Scientist: The site on this target, a DUF4219 domain-containing protein from Amygdaloideae, includes a glycine near the end of a helix, where the lack of a side chain leaves the backbone open to a partner. The binder is a 73-residue helical minibinder.

The target sequence is MAGSSGGELRAPIFNGENYDFWSIRMKIIFKSHGLWDFVIKGLDGMDLKKSDESDDQKKKTEESSGKGMVAEVLMKDAKALGLIQGAVSEEILPRISHQETSKGAWSILQQEFHGDK

The starting binder sequence is SKREIRMLRLIVDKNEIALLILEVQIQTLEQRRSNGGSRGLRRLIRRLYRRAFILRILIFIFGRRLRRAEANS

Backbone model:
Amino acid sequence: MAGSSGGELRAPIFNGENYDFWSIRMKIIFKSHGLWDFVIKGLDGMDLKKSDESDDQKKKTEESSGKGMVAEVLMKDAKALGLIQGAVSEEILPRISHQETSKGAWSILQQEFHGDK
Amino acid sequence: SKREIRMLRLIVDKNEIALLILEVQIQTLEQRRSNGGSRGLRRLIRRLYRRAFILRILIFIFGRRLRRAEANS
Repeated sequence: MAGSSGGELRAPIFNGENYDFWSIRMKIIFKSHGLWDFVIKGLDGMDLKKSDESDDQKKKTEESSGKGMVAEVLMKDAKALGLIQGAVSEEILPRISHQETSKGAWSILQQEFHGDK
Repeated sequence: SKREIRMLRLIVDKNEIALLILEVQIQTLEQRRSNGGSRGLRRLIRRLYRRAFILRILIFIFGRRLRRAEANS
């Protein structure tokens, strides 16, 4: 095998129709990447694991690694944002292309298209 | 001088983190575009590349100032 995960879901393209089906598939994809909490809770709800007490290592690289926890959270959100932006049609993209967080982009789509009763 | 070095390191670190964030976003979008991207998606990716280029310039400029400050201290 070529080493790719053959069971990975392809992100569907949202064109303004069937939001419920699209959002369910996107939620599954976010969960498979461990990103669902970022999309729903946003960055304000994410800084929970402050476990960088490791006084063992040493060196300035460890201090940079300590800041790496914040950067990792931000990079995961950037991935979630990219997945959303890449999963919408050209007609939908302008509504969310300037959002800087995955929650922001997701909330706009939910608010505008989750109009089913 | 120590204060200047500390401040320059914070500036460089901030810009490096911002660049890493952009690189992840760009990589994610590029994987999506190879599967049939739109004109709007290409425009977004191009804008993100411009931001990344600017960040690389800032990191270079402030990195050089940091190295000078360290050499003078």

How do the two meet?

Colleague: All the structures and effects here come from a model that predicts structure, with no measurement of binding behind them. That glycine is the target's Gly86. The binder's first helix runs along the target from Lys67 to Gly86, while its loop and second helix reach the target's Gln85, Glu90 and Ser97. Each mutant is compared with the template, meaning the best design so far.

Scientist: What does L29H do, in the binder's first helix?

Colleague: Predicted affinity is far lower. Leu29 rests against the target's Gly82 and Gln85, and with histidine the model cannot place the binder reliably. A rigid, polar ring probably suits this shallow surface less well than an aliphatic side chain.

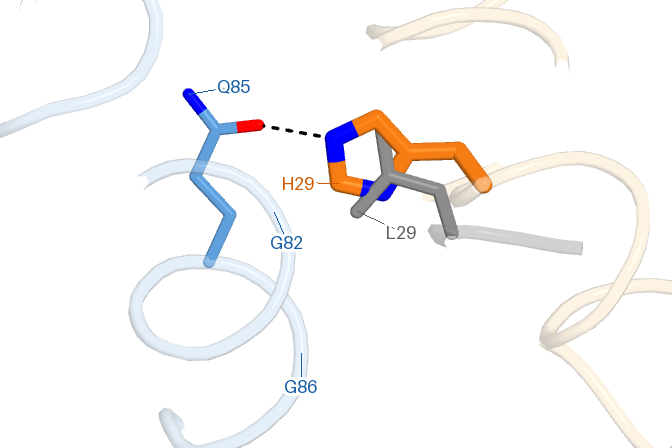
The L29H edit beside target Gly82, Gln85 and Gly86, with the old side chain in gray, the new one in orange and target residues in blue. Only one of the repeated predictions is pictured each time, with dashes for its possible hydrogen bonds; the discussion ignores those that don't recur across predictions.

Scientist: And R39N with L44Q, both in the second helix?

Colleague: The pair is computed to be strongly unfavorable. In the template, the backbone of Arg39 hydrogen-bonds to target Glu90, and Leu44 lies against target Gln85. The mutant has no dependable binding geometry. Making a hydrophobic contact polar may be costly, but the two edits cannot be separated.

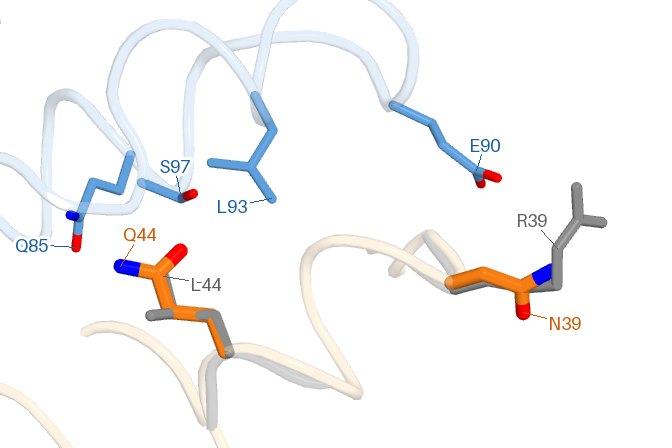
L44Q and R39N, overlaid on the template's pose, with target Gln85, Glu90, Leu93 and Ser97.

Scientist: Further along that helix, what about R47H?

Colleague: The predicted effect is negative. Arg47 donates a hydrogen bond to the backbone of target Ser97. Histidine is shorter and may not span that gap, though the mutant's placement is too uncertain to show it.

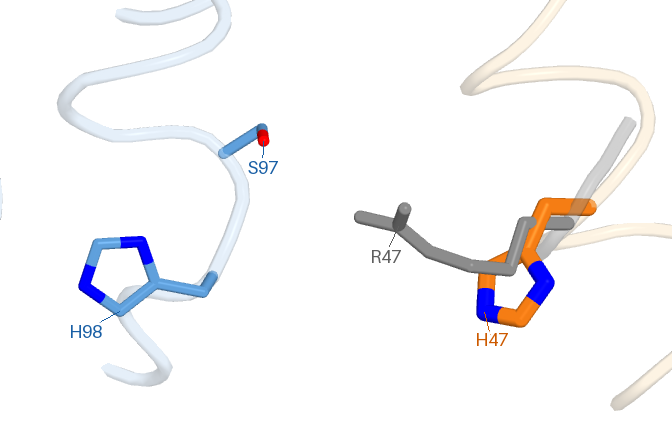
R47H near target Ser97 and His98.

Scientist: How does L29S fare together with S38N in the loop?

Colleague: That mutant has much lower predicted affinity. The template sets Leu29 against target Gly82 and Gln85, and Ser38 against target Glu90, while the mutant finds no clear docking arrangement. Serine, like histidine, takes hydrophobic surface away from position 29, although the loop edit could share the blame.

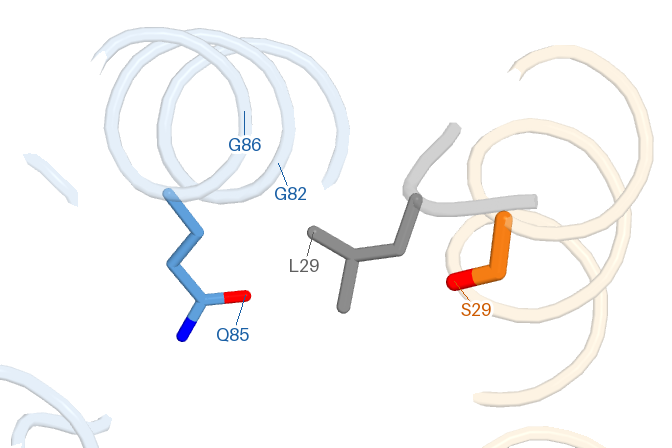
L29S with target Gly82, Gln85 and Gly86.

Scientist: What happens with Q25L, in the first helix?

Colleague: It is computed to be unfavorable. Gln25 hydrogen-bonds to target Gln85, which a leucine side chain cannot do, and the modelled complex becomes uncertain. I would infer that this spot needs a polar partner.

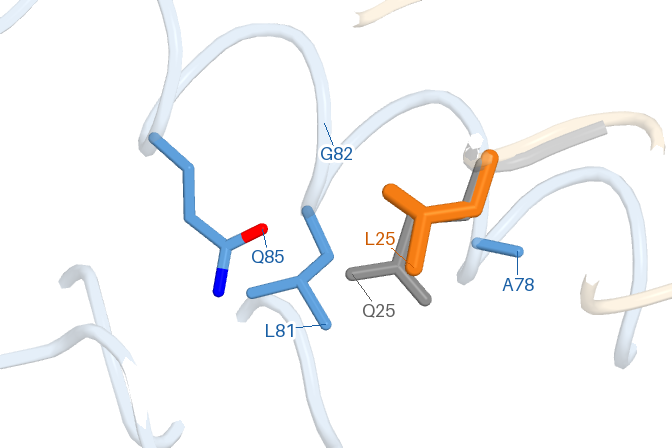
Q25L, overlaid on the template's pose, with target Ala78, Leu81, Gly82 and Gln85.

Scientist: Back at position 47, what does R47L give?

Colleague: A large negative predicted effect. Leucine has no side-chain donor to replace the bond from Arg47 to the backbone of target Ser97, and the binder's position is again unresolved. Histidine, which can still donate, costs less, so both reach and hydrogen bonding may matter.

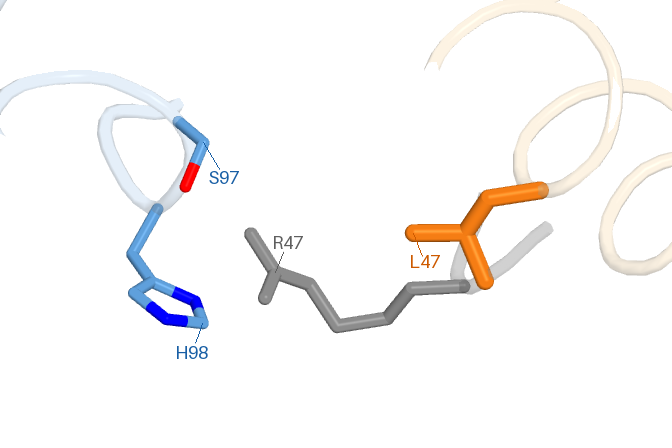
R47L beside target Ser97 and His98.

Scientist: And G40Y, near the start of the second helix?

Colleague: Predicted affinity is much lower. Gly40 only grazes target Glu90 and Leu93, and the tyrosine mutant yields no trustworthy pose. There may be too little room for a large ring. The starting design remains the template.

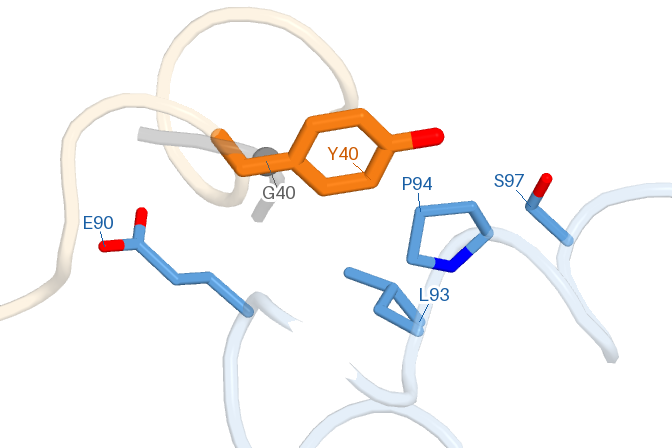
G40Y with target Glu90, Leu93, Pro94 and Ser97.

Scientist: What about R32M, at the end of the first helix?

Colleague: Predicted affinity is far higher. Arg32 hydrogen-bonds to the backbones of target Ala11 and Gly86, and touches Ile13 and Gly86. Met32 gives up those bonds and settles among the target's Leu9, Leu83, Gly86 and Ala87. That patch is largely nonpolar, so a flexible, uncharged chain plausibly fills it without the cost of stripping water from a charge. This mutant becomes the template.

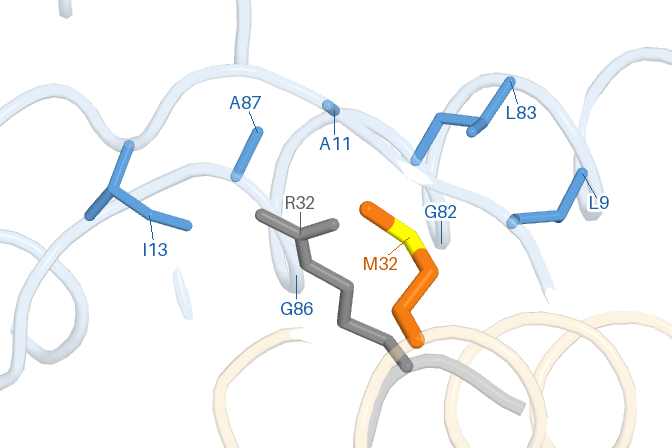
R32M among target Leu9, Ala11, Ile13, Leu83, Gly86 and Ala87.

Scientist: With Met32 in place, what does G40Y do?

Colleague: Its predicted effect is still negative. Gly40 now makes a backbone hydrogen bond to target Glu90. Tyr40 loses it and leans on the target's Glu90, Leu93 and Pro94, while binder Gln31 gains a backbone-to-backbone bond with target Leu9. The added contacts apparently do not make up for the close approach that glycine allows, so Gly40 stays.

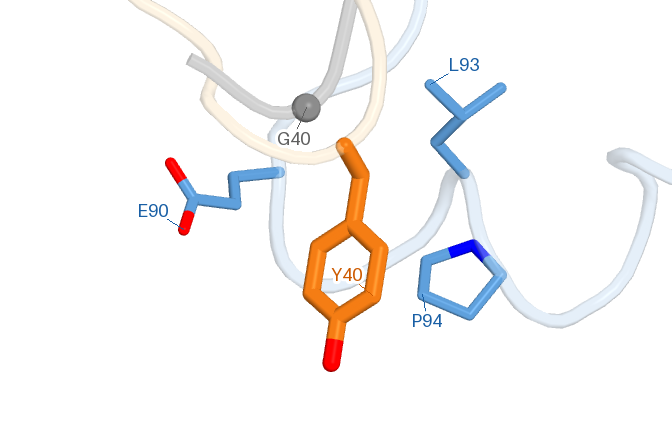
G40Y beside target Glu90, Leu93 and Pro94.

Scientist: How about R33H in the loop, with R39P at the start of the second helix?

Colleague: Together they are computed to be favorable, and both enter the template. Arg33 has no stable partner, whereas His33 lies against target Gly86 and hydrogen-bonds to its backbone. Pro39 lacks an amide hydrogen and loses the backbone bond from Arg39 to target Glu90, which it now only brushes. Binder Thr28 also loses a contact with target Lys79. Proline often suits a helix's first turn, so either edit could contribute.

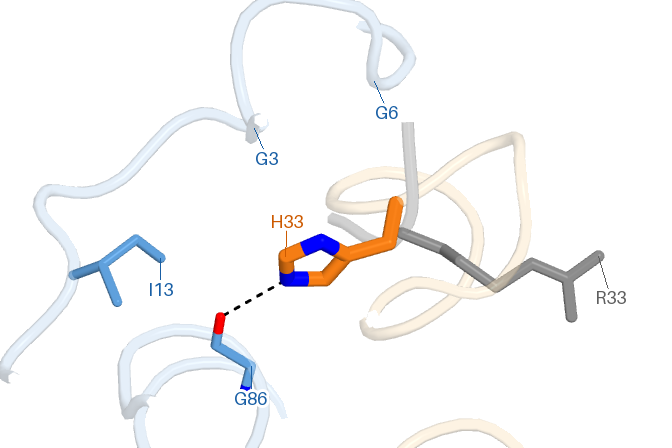
R33H with target Gly3, Gly6, Ile13 and Gly86.

Scientist: What if that histidine then changes alone, as H33N?

Colleague: Predicted affinity is lower. Asn33 keeps neither the hydrogen bond nor the packing at target Gly86. Elsewhere, binder Gln25 and Thr28 pick up contacts with target Leu81 and Lys79, and binder Arg47 bonds to target His98, without making up the loss. This suggests that His33 itself helps, perhaps because its ring can lie close to bare backbone.

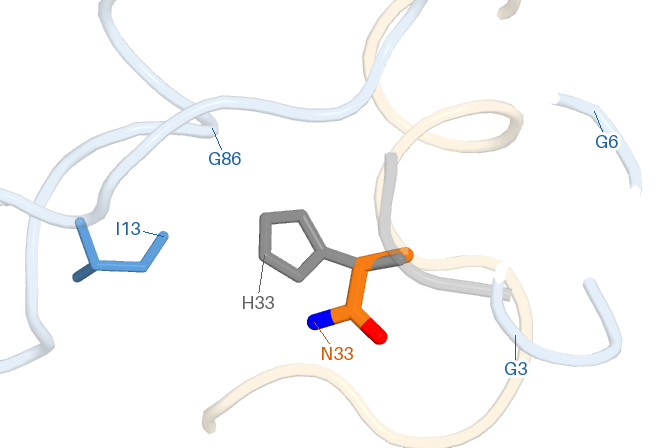
H33N near target Gly3, Gly6, Ile13 and Gly86.

Scientist: And L29I, back in the first helix?

Colleague: Predicted affinity is essentially unchanged, and the template keeps leucine. Ile29 holds the contact with target Gly82 but drops the one with Gln85, while binder Gln25 and Thr28 gain target Leu81 and Lys79. Set beside the histidine and serine mutants, this suggests that aliphatic character matters more than exact branching.

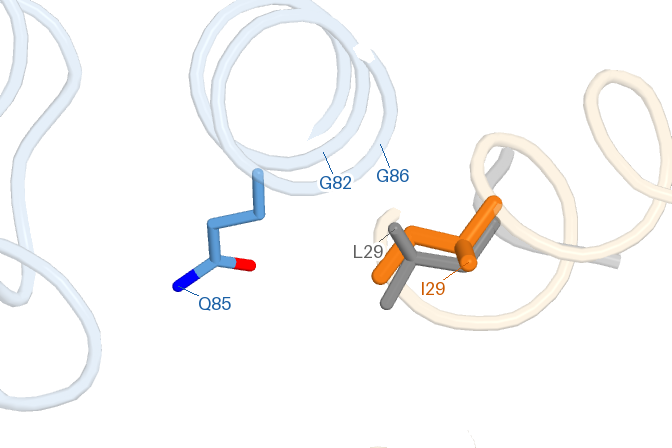
L29I beside target Gly82, Gln85 and Gly86.

Scientist: What comes of D13F in the first helix, with R51V in the second?

Colleague: The predicted effect is strongly negative. In this template, Asp13 has only a glancing contact with target Lys67, as does Arg51 with target Glu100. Phe13 rests against that lysine, and Val51 makes no lasting contact. Such light contacts hardly explain so large a drop. Each edit does remove a charge near an opposite one on the target, which might matter.

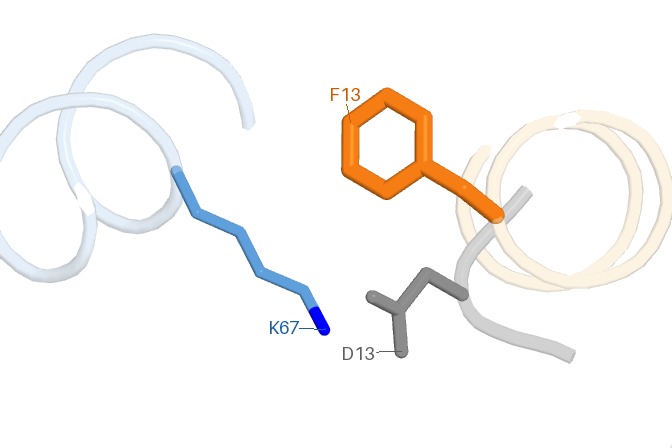
D13F next to target Lys67.

Scientist: What about M32L, combined with G37W in the loop?

Colleague: That combination is computed to be highly unfavorable. Like methionine, Leu32 touches target Leu9, Leu83 and Gly86, but it trades Ala87 for Arg10, and binder Gln31 gains a contact with target Leu9. Position 37 has no steady target partner with either residue. Branched leucine may fit less well, or the loop may need glycine's flexibility; this mutant cannot tell us which.

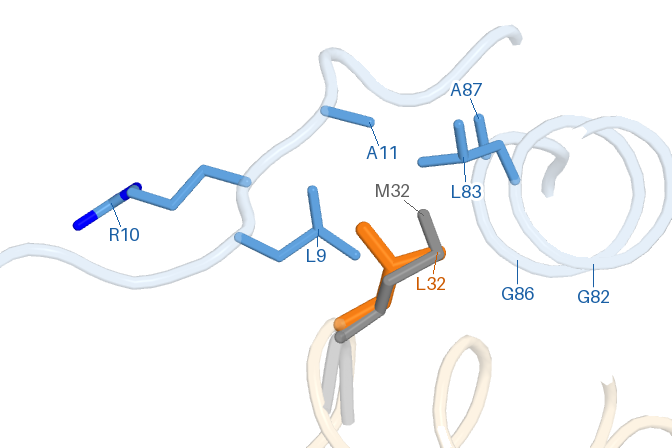
M32L among target Leu9, Arg10, Leu83, Gly86 and Ala87.

Scientist: How does T28Y turn out, in the first helix?

Colleague: Far lower in predicted affinity. Thr28 sits against target Gly82 and Leu83, and with tyrosine the model settles on no convincing complex. Helices can approach closely over a glycine, so a bulky ring probably wedges them apart.

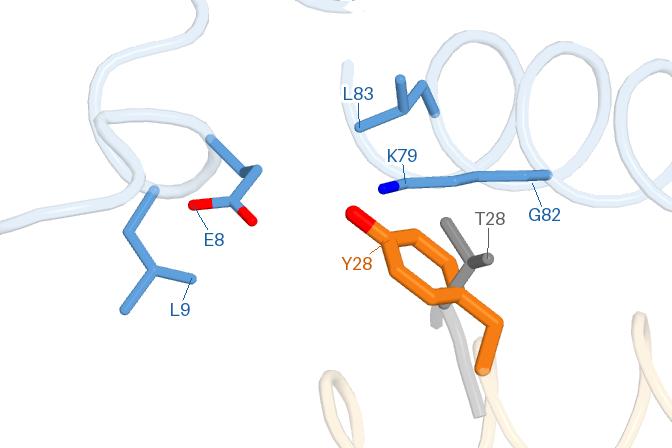
T28Y with target Glu8, Leu9, Lys79, Gly82 and Leu83.

Scientist: And Q25N, one turn earlier?

Colleague: The predicted effect is about neutral, so Gln25 stays. Asn25 is shorter but preserves the hydrogen bond to target Gln85. Given the result with leucine, the amide seems to count for more than the chain length.

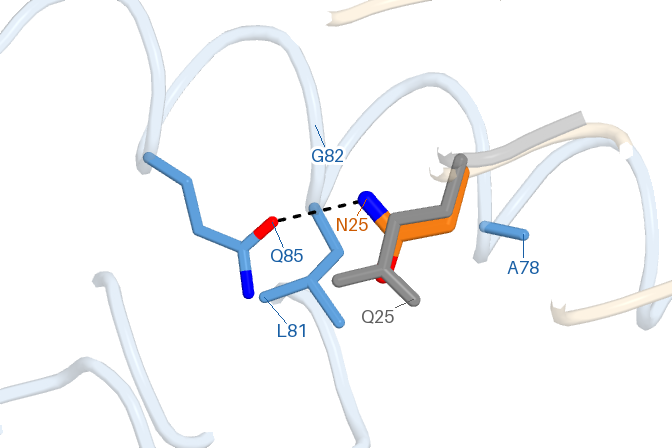
Q25N beside target Ala78, Leu81, Gly82 and Gln85.

Scientist: What does I21A do, on the same face of that helix?

Colleague: Its predicted effect is positive, and it joins the template. Ile21 contacts target Leu74 and Ala78, while Ala21 keeps only Leu74. However, binder Ile17 gains contacts with target Val70 and Ala71, and binder Gln25 with target Leu81. A smaller side chain may let its neighbors seat more closely, and alanine also favors a helix.

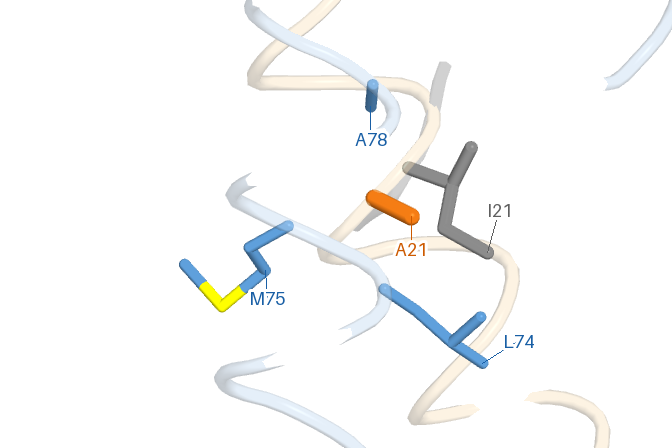
I21A with target Leu74, Met75 and Ala78.

Scientist: Which design is best overall, then?

Colleague: The one carrying I21A, R32M, R33H and R39P, whose predicted affinity is far higher than the starting design's and whose interface is modelled with confidence.

Its sequence is SKREIRMLRLIVDKNEIALLALEVQIQTLEQMHSNGGSPGLRRLIRRLYRRAFILRILIFIFGRRLRRAEANS

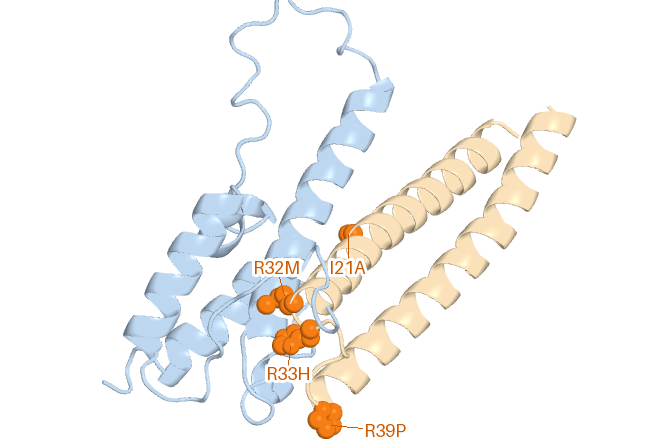
The whole final complex, with the target in pale blue, the binder in pale orange and the side chains changed by I21A, R32M, R33H and R39P as orange spheres.

Scientist: So what does this target want from a binder?

Colleague: The predictions favor a helix that lies close along the target's own. On the binder, that means a small residue at 21, compact Thr28 and an aliphatic residue at 29 over target Gly82, and Met32 in the nonpolar patch around target Leu9 and Leu83. Binder Ile17, Leu20 and Val24 extend the hydrophobic face, though no mutant tests them.

Around that face, the predictions favor well-placed polar groups: an amide at binder position 25 for target Gln85, His33 for the backbone of target Gly86, and long Arg47 for the backbone of target Ser97. Binder Gly40 offers its backbone to target Glu90. The final model also has salt bridges from binder Asp13 and Glu16 to target Lys67, and from binder Arg43 to target Glu90.

They argue against bulky rings at binder positions 28 and 40, polar residues at 29, leucine at 25, asparagine at 33 and shorter side chains at 47. Removing the charges at 13 and 51 is also computed to be unfavorable, as are R39N with L44Q and M32L with G37W, but in each case the evidence applies only to the pair.